# Mutations in a minibinder against TIC 32

The target was the chloroplastic short-chain dehydrogenase TIC 32 from Mesangiospermae.

Target sequence: MFGFLKQRRQTPSGFSSSSAAEEVTAGIDGSGLVAIVTGASSGIGAETCRVLALRGVRVVMGVRTPSAGERVKEEIVKNVPAAGIDVLQLDVSSMSSVKRFADNFNGLNLPLNILM

Starting binder sequence: SNLKALRELLKKKNPQFYDEEQLKKVAKKLGESVEEVRDILESFYSAAIIFKDAKGKPYLIIFPHLGPGSKVPLEEQEKLVEKYRKAGIKVAVL

Here is the predicted structure of the unmutated complex.
């Protein structure tokens, strides 16, 4: 775990570790919401995907390396069996990849509520 | 940037979701216009969602802006969350 997320001091505002994220987001029903998370195989991106999925948000992971994204998805599903997660290739440094990702996402016929 | 291009290619899907009724309630609680609330959230945070909770009240989800391009220090992002909470707005920070 990268120390940035884990060592962010617990504050009254809720800027804290992943355990605090469960507590801060408790009671949120994200059903019907769809998020794209770019860089989703990173520590921050993976944690974002996990918490969104825990609260019922459907997550579309944008990852440079799909196999890395599939591993993150597998870990999330172990703890959130009902998680709705799609893994799509995305290299944000490549405009052709960005255009292809957008086309692939649009082909899913999902709404989009969050883009990170 | 290419992330800006991605947002433009997906713009018709409205990627920062604000339930309009709840956004109006947030604005009223703050004594601000809807436009002011929207502008501040978009300038302060990576993303923000406003939706209706089970009791029919606004619930605000904030995604901090932690990247090197952030123009707003984390402390100021935290202070804005405190302002919303002091106004009686439920806020989750992710």
């Amino acid at each position: 775990m990268f120390g940035f997320l884990k060592q962010r001091r617990q504050t009254p505002s809720g800027f804290s570790s992943s355990s605090a994220a469960e507590e801060v987001t408790a009671g949120i029903d994200g059903s019907g919401l769809v998020a794209i998370v770019t860089g989703a195989s990173s520590g921050i991106g993976a944690e974002t995907c996990r918490v969104l999925a825990l609260r019922g948000v459907r997550v579309v992971m944008g990852v440079r390396t799909p196999s890395a994204g599939e591993r993150v998805k597998e870990e999330i599903v172990k703890n959130v069996p009902a998680a709705g997660i799609d893994v799509l290739q995305l290299d944000v440094s490549s405009m052709s990849s960005v255009k292809r990702f957008a086309d692939n996402f649009n082909g899913l016929n999902l709404p989009l509520n969050i883009l990170m | 940037s290419n992330l800006k291009a991605l947002r433009e290619l997906l713009k018709k899907k409205n990627p920062q979701f604000y339930d309009e009724e709840q956004l109006k309630k947030v604005a009223k609680k703050l004594g601000e216009s809807v436009e002011e609330v929207r502008d501040i959230l978009e300038s302060f945070y990576s993303a923000a969602i406003i939706f209706k909770d089970a009791k029919g009240k606004p619930y605000l989800i904030i995604f901090p802006h932690l990247g090197p391009g952030s123009k707003v220090p984390l402390e100021e992002q935290e202070k804005l969350v405190e302002k919303y909470r002091k106004a009686g707005i439920k806020v989750a920070v992710l």

All structures and binding effects described here were predicted by a model, and none was measured.

## Trial 1: I50L

Binder residue I50, in the first strand, had no steady contact with the target. I50L left the binder's predicted hold tighter, and this variant became the parent sequence. L50 made no lasting contact either, but the pose shifted: the binder's L10 gained target residues I36, F105 and L115, while its P64 and L74 left the target's F15. The benefit may have been indirect, through a better seating of the first helix.

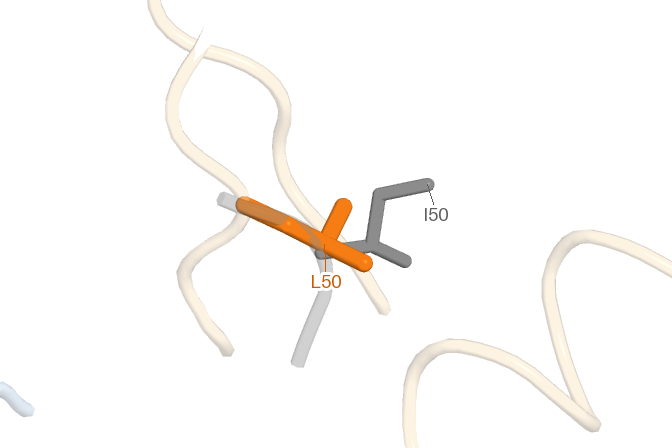
I50L is shown with the old side chain in gray and the new in orange; target residues, blue in close-ups, are too distant to appear here. Throughout, dashed lines are the polar contacts of just the one model drawn; the text counts only contacts that most of the models share.

## Trial 2: A48S, I61Y and P64V

Of these binder strand residues, I61 grazed the target's T25, while A48 and P64 had no stable partner. With all three mutations applied, predicted binding was enhanced, and they were carried forward. In a shifted pose, S48 lay against the target's I114 and hydrogen-bonded to its L115 backbone, Y61 covered target residues V24 and I28, and V64 brushed the target's M116. A small hydroxyl side chain plausibly suited the exposed backbone of a strand, although the mutations' contributions were not separated.

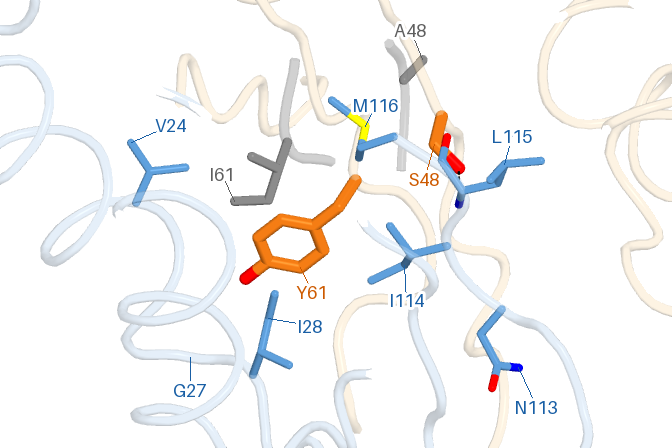
I61Y and A48S are shown with target residues including V24, I28, I114 and L115.

## Trial 3: Y61F

The binder's Y61, in the second strand, rested on target residues V24 and I28. When introduced, Y61F severely impaired predicted binding and was dropped. F61 kept both partners and added the target's T25, so lost contacts did not explain the result. The tyrosine hydroxyl apparently mattered, perhaps by suiting a partly solvated position.

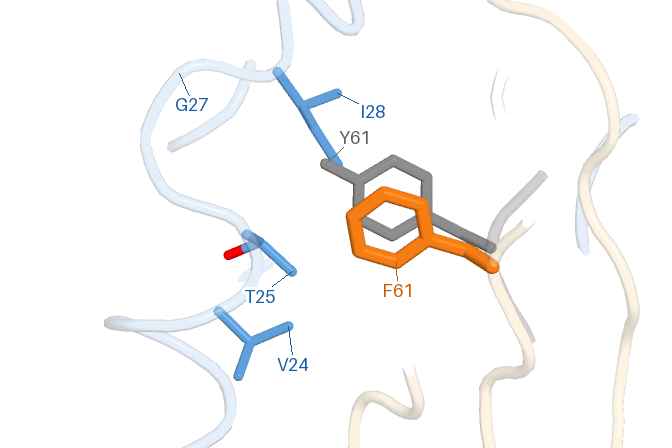
Y61F is shown with target residues V24, T25, G27 and I28.

## Trial 4: A47L and R85L

A47, in the binder's first strand, lightly touched target residues L115 and M116; R85, in its fourth helix, had no steady contact. According to the model, the pair likely diminished binding greatly, and the parent sequence stood. L47 met the target's I114 and M116, while L85 stayed free. The pose shifted, and hydrogen bonds to the target's T48 and L110 backbone disappeared. Extra bulk at position 47 may have displaced the binder, though R85L could also have contributed.

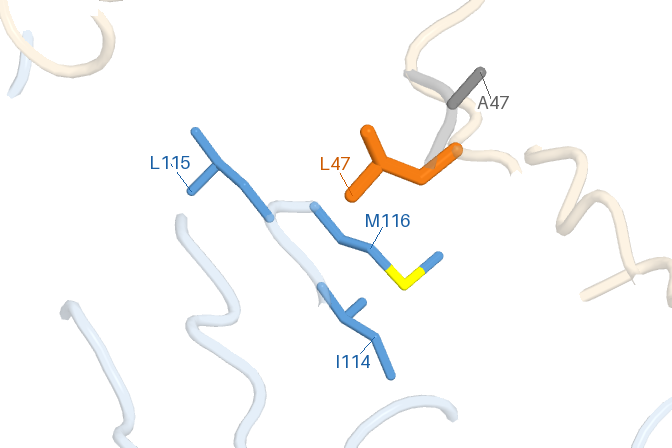
A47L is shown with target residues I114, L115 and M116.

## Trial 5: L6F and L66I

The binder's L6, in the first helix, sat against target residues V98 and F101, and its loop residue L66 skimmed the target's P12. The mutations left the modelled hold far looser and were discarded. F6 additionally reached the target's T38, L90 and L115, and I66 had no steady partner. Elsewhere, the binder's F63 lost target residues I28 and I114. The larger ring may have gained local contact at the expense of the strands, but its effect was not isolated.

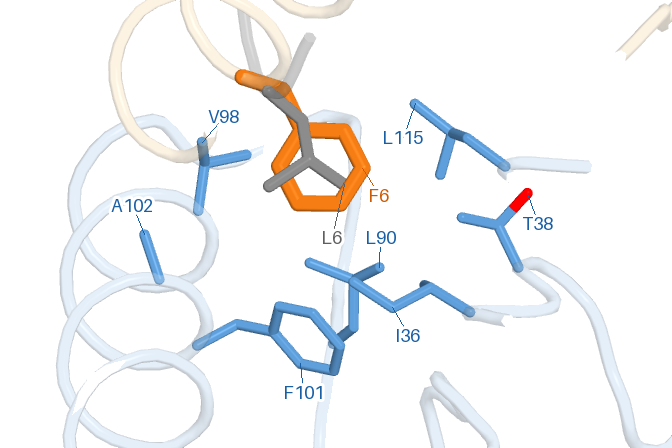
L6F is shown with target residues including T38, L90, V98, F101 and L115.

## Trial 6: N14S

N14, in the loop after the binder's first helix, leaned on the target's L112. With N14S applied, predicted binding was sharply reduced, so N14 stayed. Serine kept that contact and hydrogen-bonded to the L112 backbone, but the pose moved, separating the binder's S48 from target residues I114 and L115 and its L50 from the target's L33. Asparagine probably helped set a loop geometry compatible with those strand contacts.

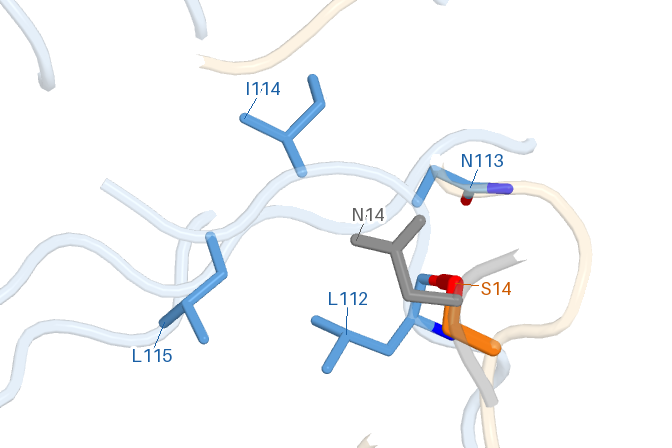
N14S is shown with target residues L112, N113, I114 and L115.

## Trial 7: A5V and H65Q

A5, in the binder's first helix, touched the target's M95. H65, in its second strand, contacted target residues I44 and M116 and hydrogen-bonded to T48. Introduced together, the mutations improved predicted binding and entered the parent sequence. Both new residues kept the same partners, leaving the cause unclear. Valine may have covered the methionine better, or flexible glutamine may have made the hydrogen bond more easily.

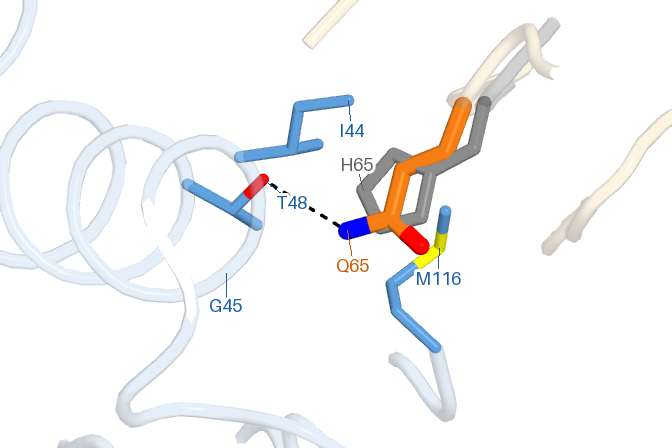
H65Q is shown with target residues I44, G45, T48 and M116.

## Trial 8: D19S

The binder's loop residue D19 had no persistent target contact. The model indicated that D19S likely diminished binding greatly, and the parent sequence was unchanged. S19 also stayed clear of the target, yet the binder's Q65 lost its contact with the target's I44 and its hydrogen bond to T48. Any effect of the loop was presumably indirect.

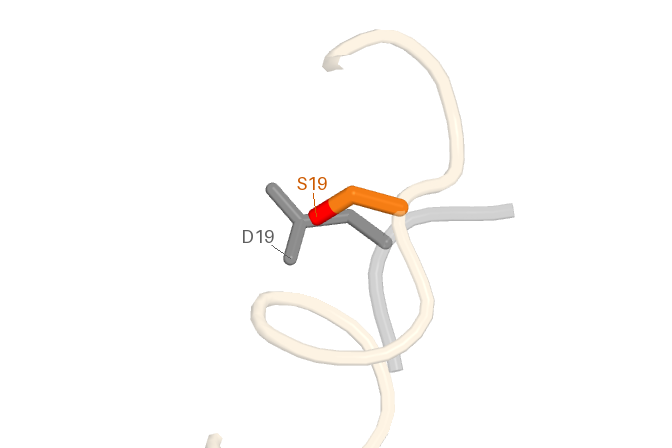
D19S is shown with the old binder laid onto the new pose and no target residue near enough to draw.

## Trial 9: Y18E and D19S

Neither Y18 nor D19, neighbors in a binder loop, steadily engaged the target. The pair left the predicted hold tighter, and both were adopted. E18 and S19 remained off the interface, but the binder's N2 and L10 gained the target's M95 and L115, respectively, while N14 lost a hydrogen bond to the target's L112 backbone. Since D19S alone had fared badly, Y18E made the difference in this setting, possibly by restoring a negative charge to the loop.

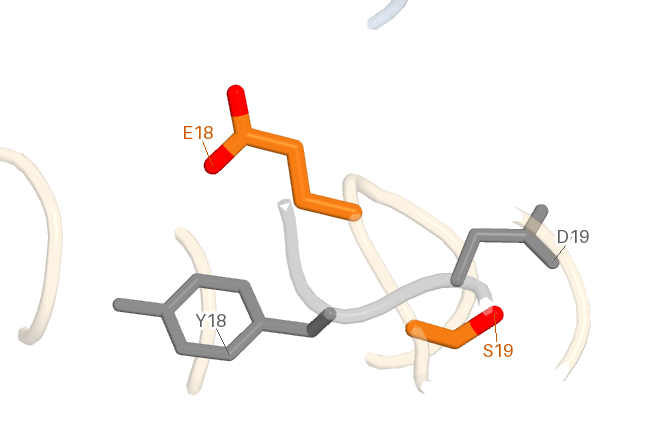
Y18E and D19S are shown with the old binder laid onto the new pose and no target residue within drawing range.

## Trial 10: V5E and P73S

The binder's V5 lay against the target's M95, while its loop residue P73 had no regular partner. With both mutations applied, predicted binding was roughly maintained, and neither was kept. E5 still touched M95, and S73 stayed free. The aliphatic stem of glutamate may have stood in for valine.

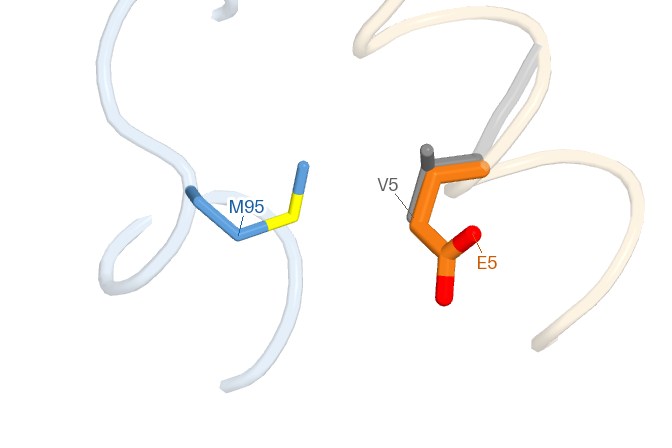
V5E is shown with target residue M95.

## Trial 11: L50M

By this point, the binder's L50 nestled against target strand residues L33 and I114. When introduced, L50M impaired predicted binding, and leucine was retained. M50 kept both partners and the binder's K52 gained L33, so the contacts offered no clear explanation. Leucine's shape may have fitted better than either flexible methionine or the original beta-branched isoleucine.

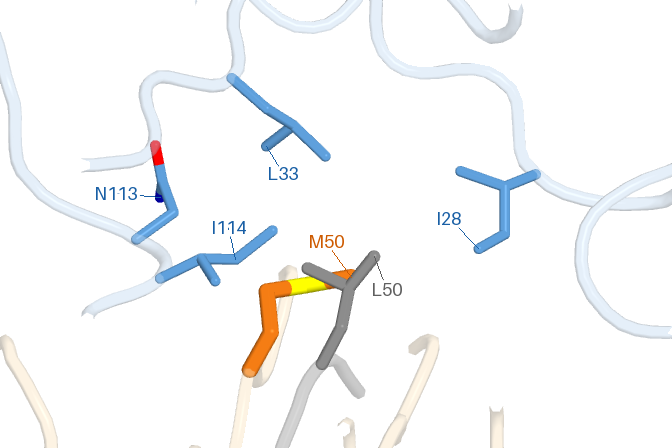
L50M is shown with target residues I28, L33, N113 and I114.

## Trial 12: E18F, L50A and Q65R

In the binder, E18 had no steady partner, L50 touched the target's L33 and I114, and Q65 engaged the target's I44, T48 and M116. By the model's account, the combination likely diminished binding greatly, and it was set aside. F18 reached the target's L112, A50 touched only the target's N113, and R65 kept I44 and the T48 hydrogen bond but lost M116. Reduced hydrophobic cover of the target's strands was a plausible cause, as was the loss of the loop's negative charge.

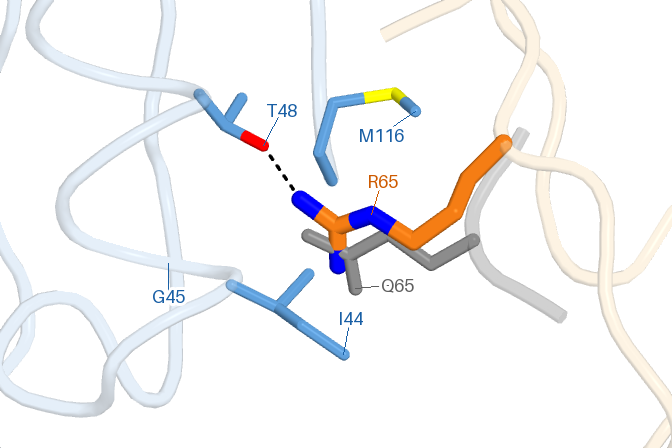
Q65R is shown with target residues I44, G45, T48 and M116.

## Trial 13: N14Y and A47K

The binder's N14 contacted the target's L112, and its A47 grazed target residues L115 and M116. The mutations left the computed hold far looser and were not retained. Y14 spread across the target's F105, L110, P111 and L112 and hydrogen-bonded to the L110 backbone, while K47 remained marginal. The binder's L3 and L10 lost target residues V92 and L115, respectively. The ring may have disturbed the first helix, or lysine may have been costly beside a hydrophobic strand.

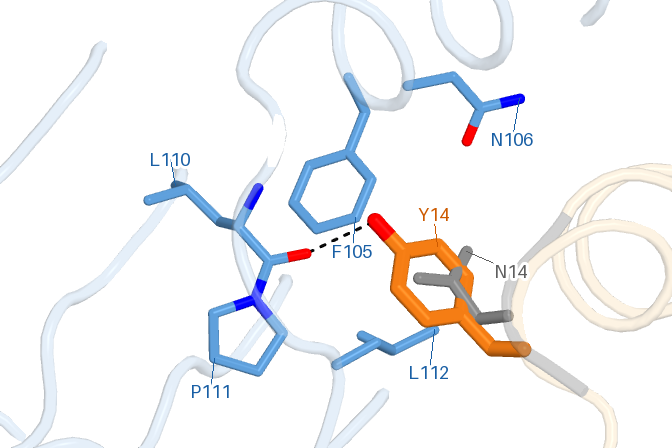
N14Y is shown with target residues F105, N106, L110, P111 and L112.

## Trial 14: N14L and Y61V

Binder residues N14 and Y61 rested on the target's L112 and I28, respectively. With both mutations applied, predicted binding was greatly reduced, and the parent sequence stood. In a shifted pose, L14 added the target's L115, V61 traded I28 for the target's V24, and the binder's L10 lost target residues I36 and L115. Either mutation could have been responsible, since both positions had been sensitive when changed alone.

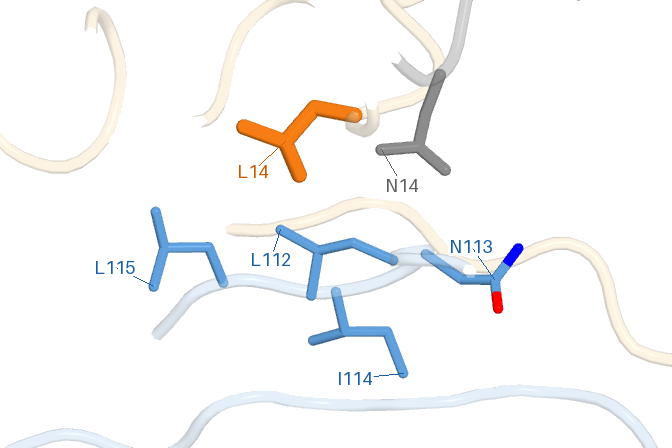
N14L is shown with target residues L112 to L115, with the old binder laid onto the new pose.

## Trial 15: V91E

V91, in the binder's third strand, made glancing contact with the target's V24. Once introduced, V91E badly impaired predicted binding and was rejected. E91 pressed against V24, but the pose changed: the binder's S48 lost target residues I114 and L115, and its Y59 lost a hydrogen bond to the target's D29 backbone. A carboxylate beside a hydrophobic patch may have forced the rearrangement.

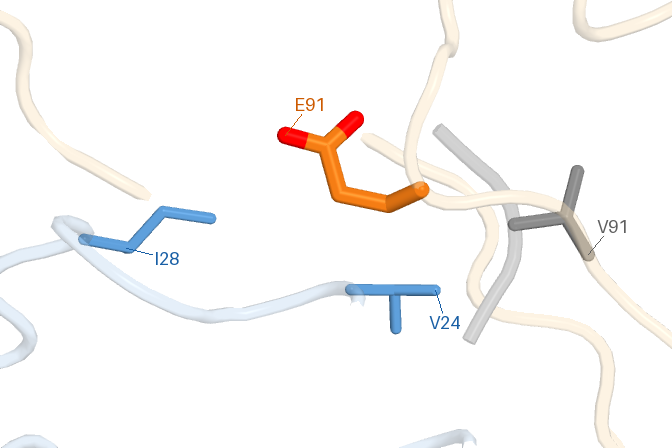
V91E is shown with target residues V24 and I28.

## Trial 16: L10K and Y61V

L10, in the binder's first helix, sat among target residues I36, A102, F105, L112 and L115, while Y61 touched the target's I28. The model suggested that the pair likely diminished binding severely, and it was dropped. K10 had no steady contact, V61 only brushed the target's V24, T25 and I28, and the helix's start moved off the target's V92 and M95. The hydrophobic pocket probably could not accommodate a charge, although Y61V may have shared the blame.

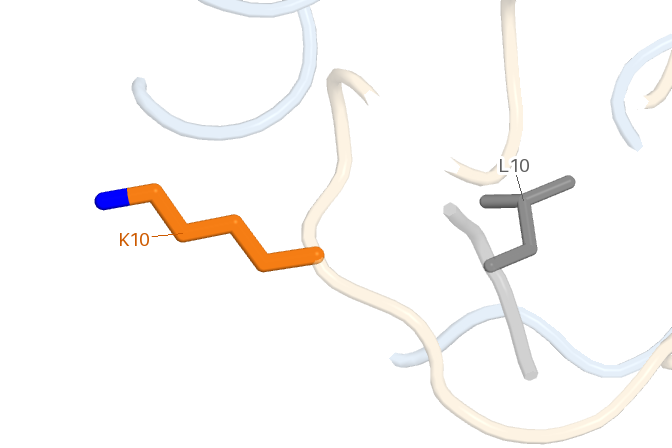
L10K is shown with the old binder laid onto the new pose and no target residue close enough to draw.

## Trial 17: A54P

The binder's loop residue A54 made no lasting target contact. A54P left the predicted hold about as it was and was not adopted. P54 also stayed free, while the binder's K52 and K90 gained the target's L33 and V24, respectively. The loop apparently tolerated proline's restricted backbone.

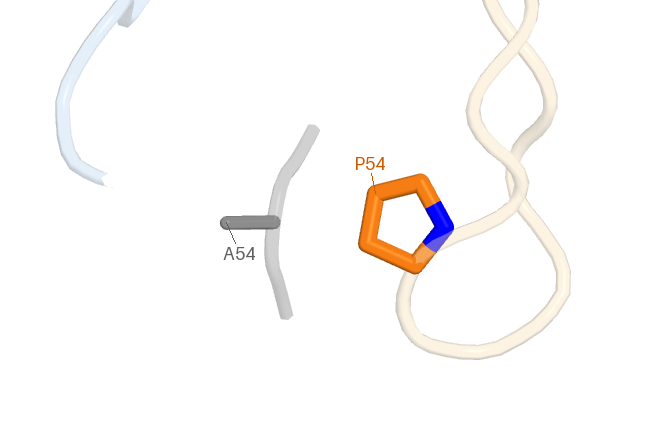
A54P is shown with the old binder laid onto the new pose and no target residue near enough to appear.

## Trial 18: S48Y

S48, in the binder's first strand, touched target residues I114 and M116 and hydrogen-bonded to the L115 backbone. With S48Y applied, predicted binding was drastically reduced, so serine stayed. Y48 found no steady contact, and in the shifted pose the binder's F51 met the target's I28 and L33 while L50 lost L33. Tyrosine was probably too large to place its hydroxyl where serine's had been.

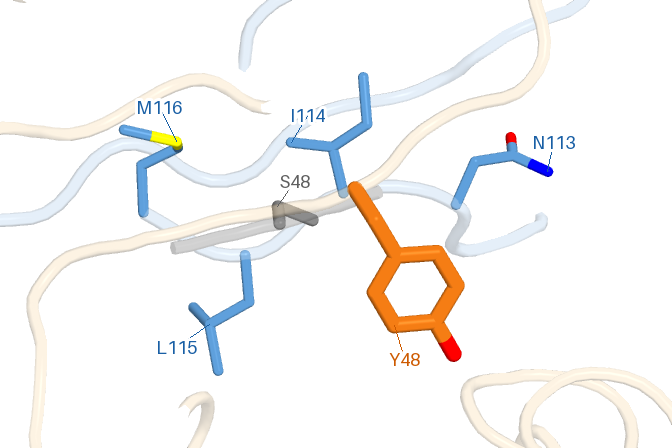
S48Y is shown with target residues N113, I114, L115 and M116.

## The design with A5V, Y18E, D19S, A48S, I50L, I61Y, P64V and H65Q

The best design came from trial 9. It was predicted to bind far better than the starting binder, and its interface was modelled with confidence.

Final binder sequence: SNLKVLRELLKKKNPQFESEEQLKKVAKKLGESVEEVRDILESFYSASILFKDAKGKPYLYIFVQLGPGSKVPLEEQEKLVEKYRKAGIKVAVL

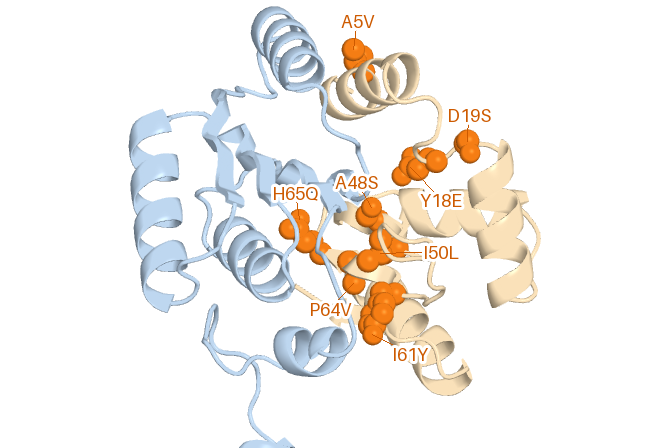
The final complex is shown with the target in pale blue, the binder in pale orange and side chains that differ from the start as orange spheres.

## What the predictions favored

The predictions favored an aliphatic face on the binder's first helix. L6 lay on the target's V98 and F101, and L10 filled the pocket formed by target residues I36, A102, F105, L112 and L115. In the following loop, asparagine was preferred at position 14, F17 spanned the target's L112 to L115, and an acidic residue at binder position 18 or 19 appeared useful.

On the binder's strands, the favored arrangement had a small hydrogen-bonding residue at 48 for the target's L115 backbone, leucine at 50 for its L33 and I114, and tyrosine at 61 for its I28. The binder's aromatic F63 bridged target residues I28, L52, I114 and M116, while Y59 and Q65 supplied hydrogen bonds to the target's D29 backbone and T48.

The predictions disfavored bulk at binder position 48, methionine at 50, glutamate at 91 and removal of the Y61 hydroxyl. Phenylalanine at 6, lysine at 10 and larger residues at 47 were also suspect, though tested only alongside other mutations. Added local contact was a poor guide, since it often came with losses elsewhere and weaker predicted binding.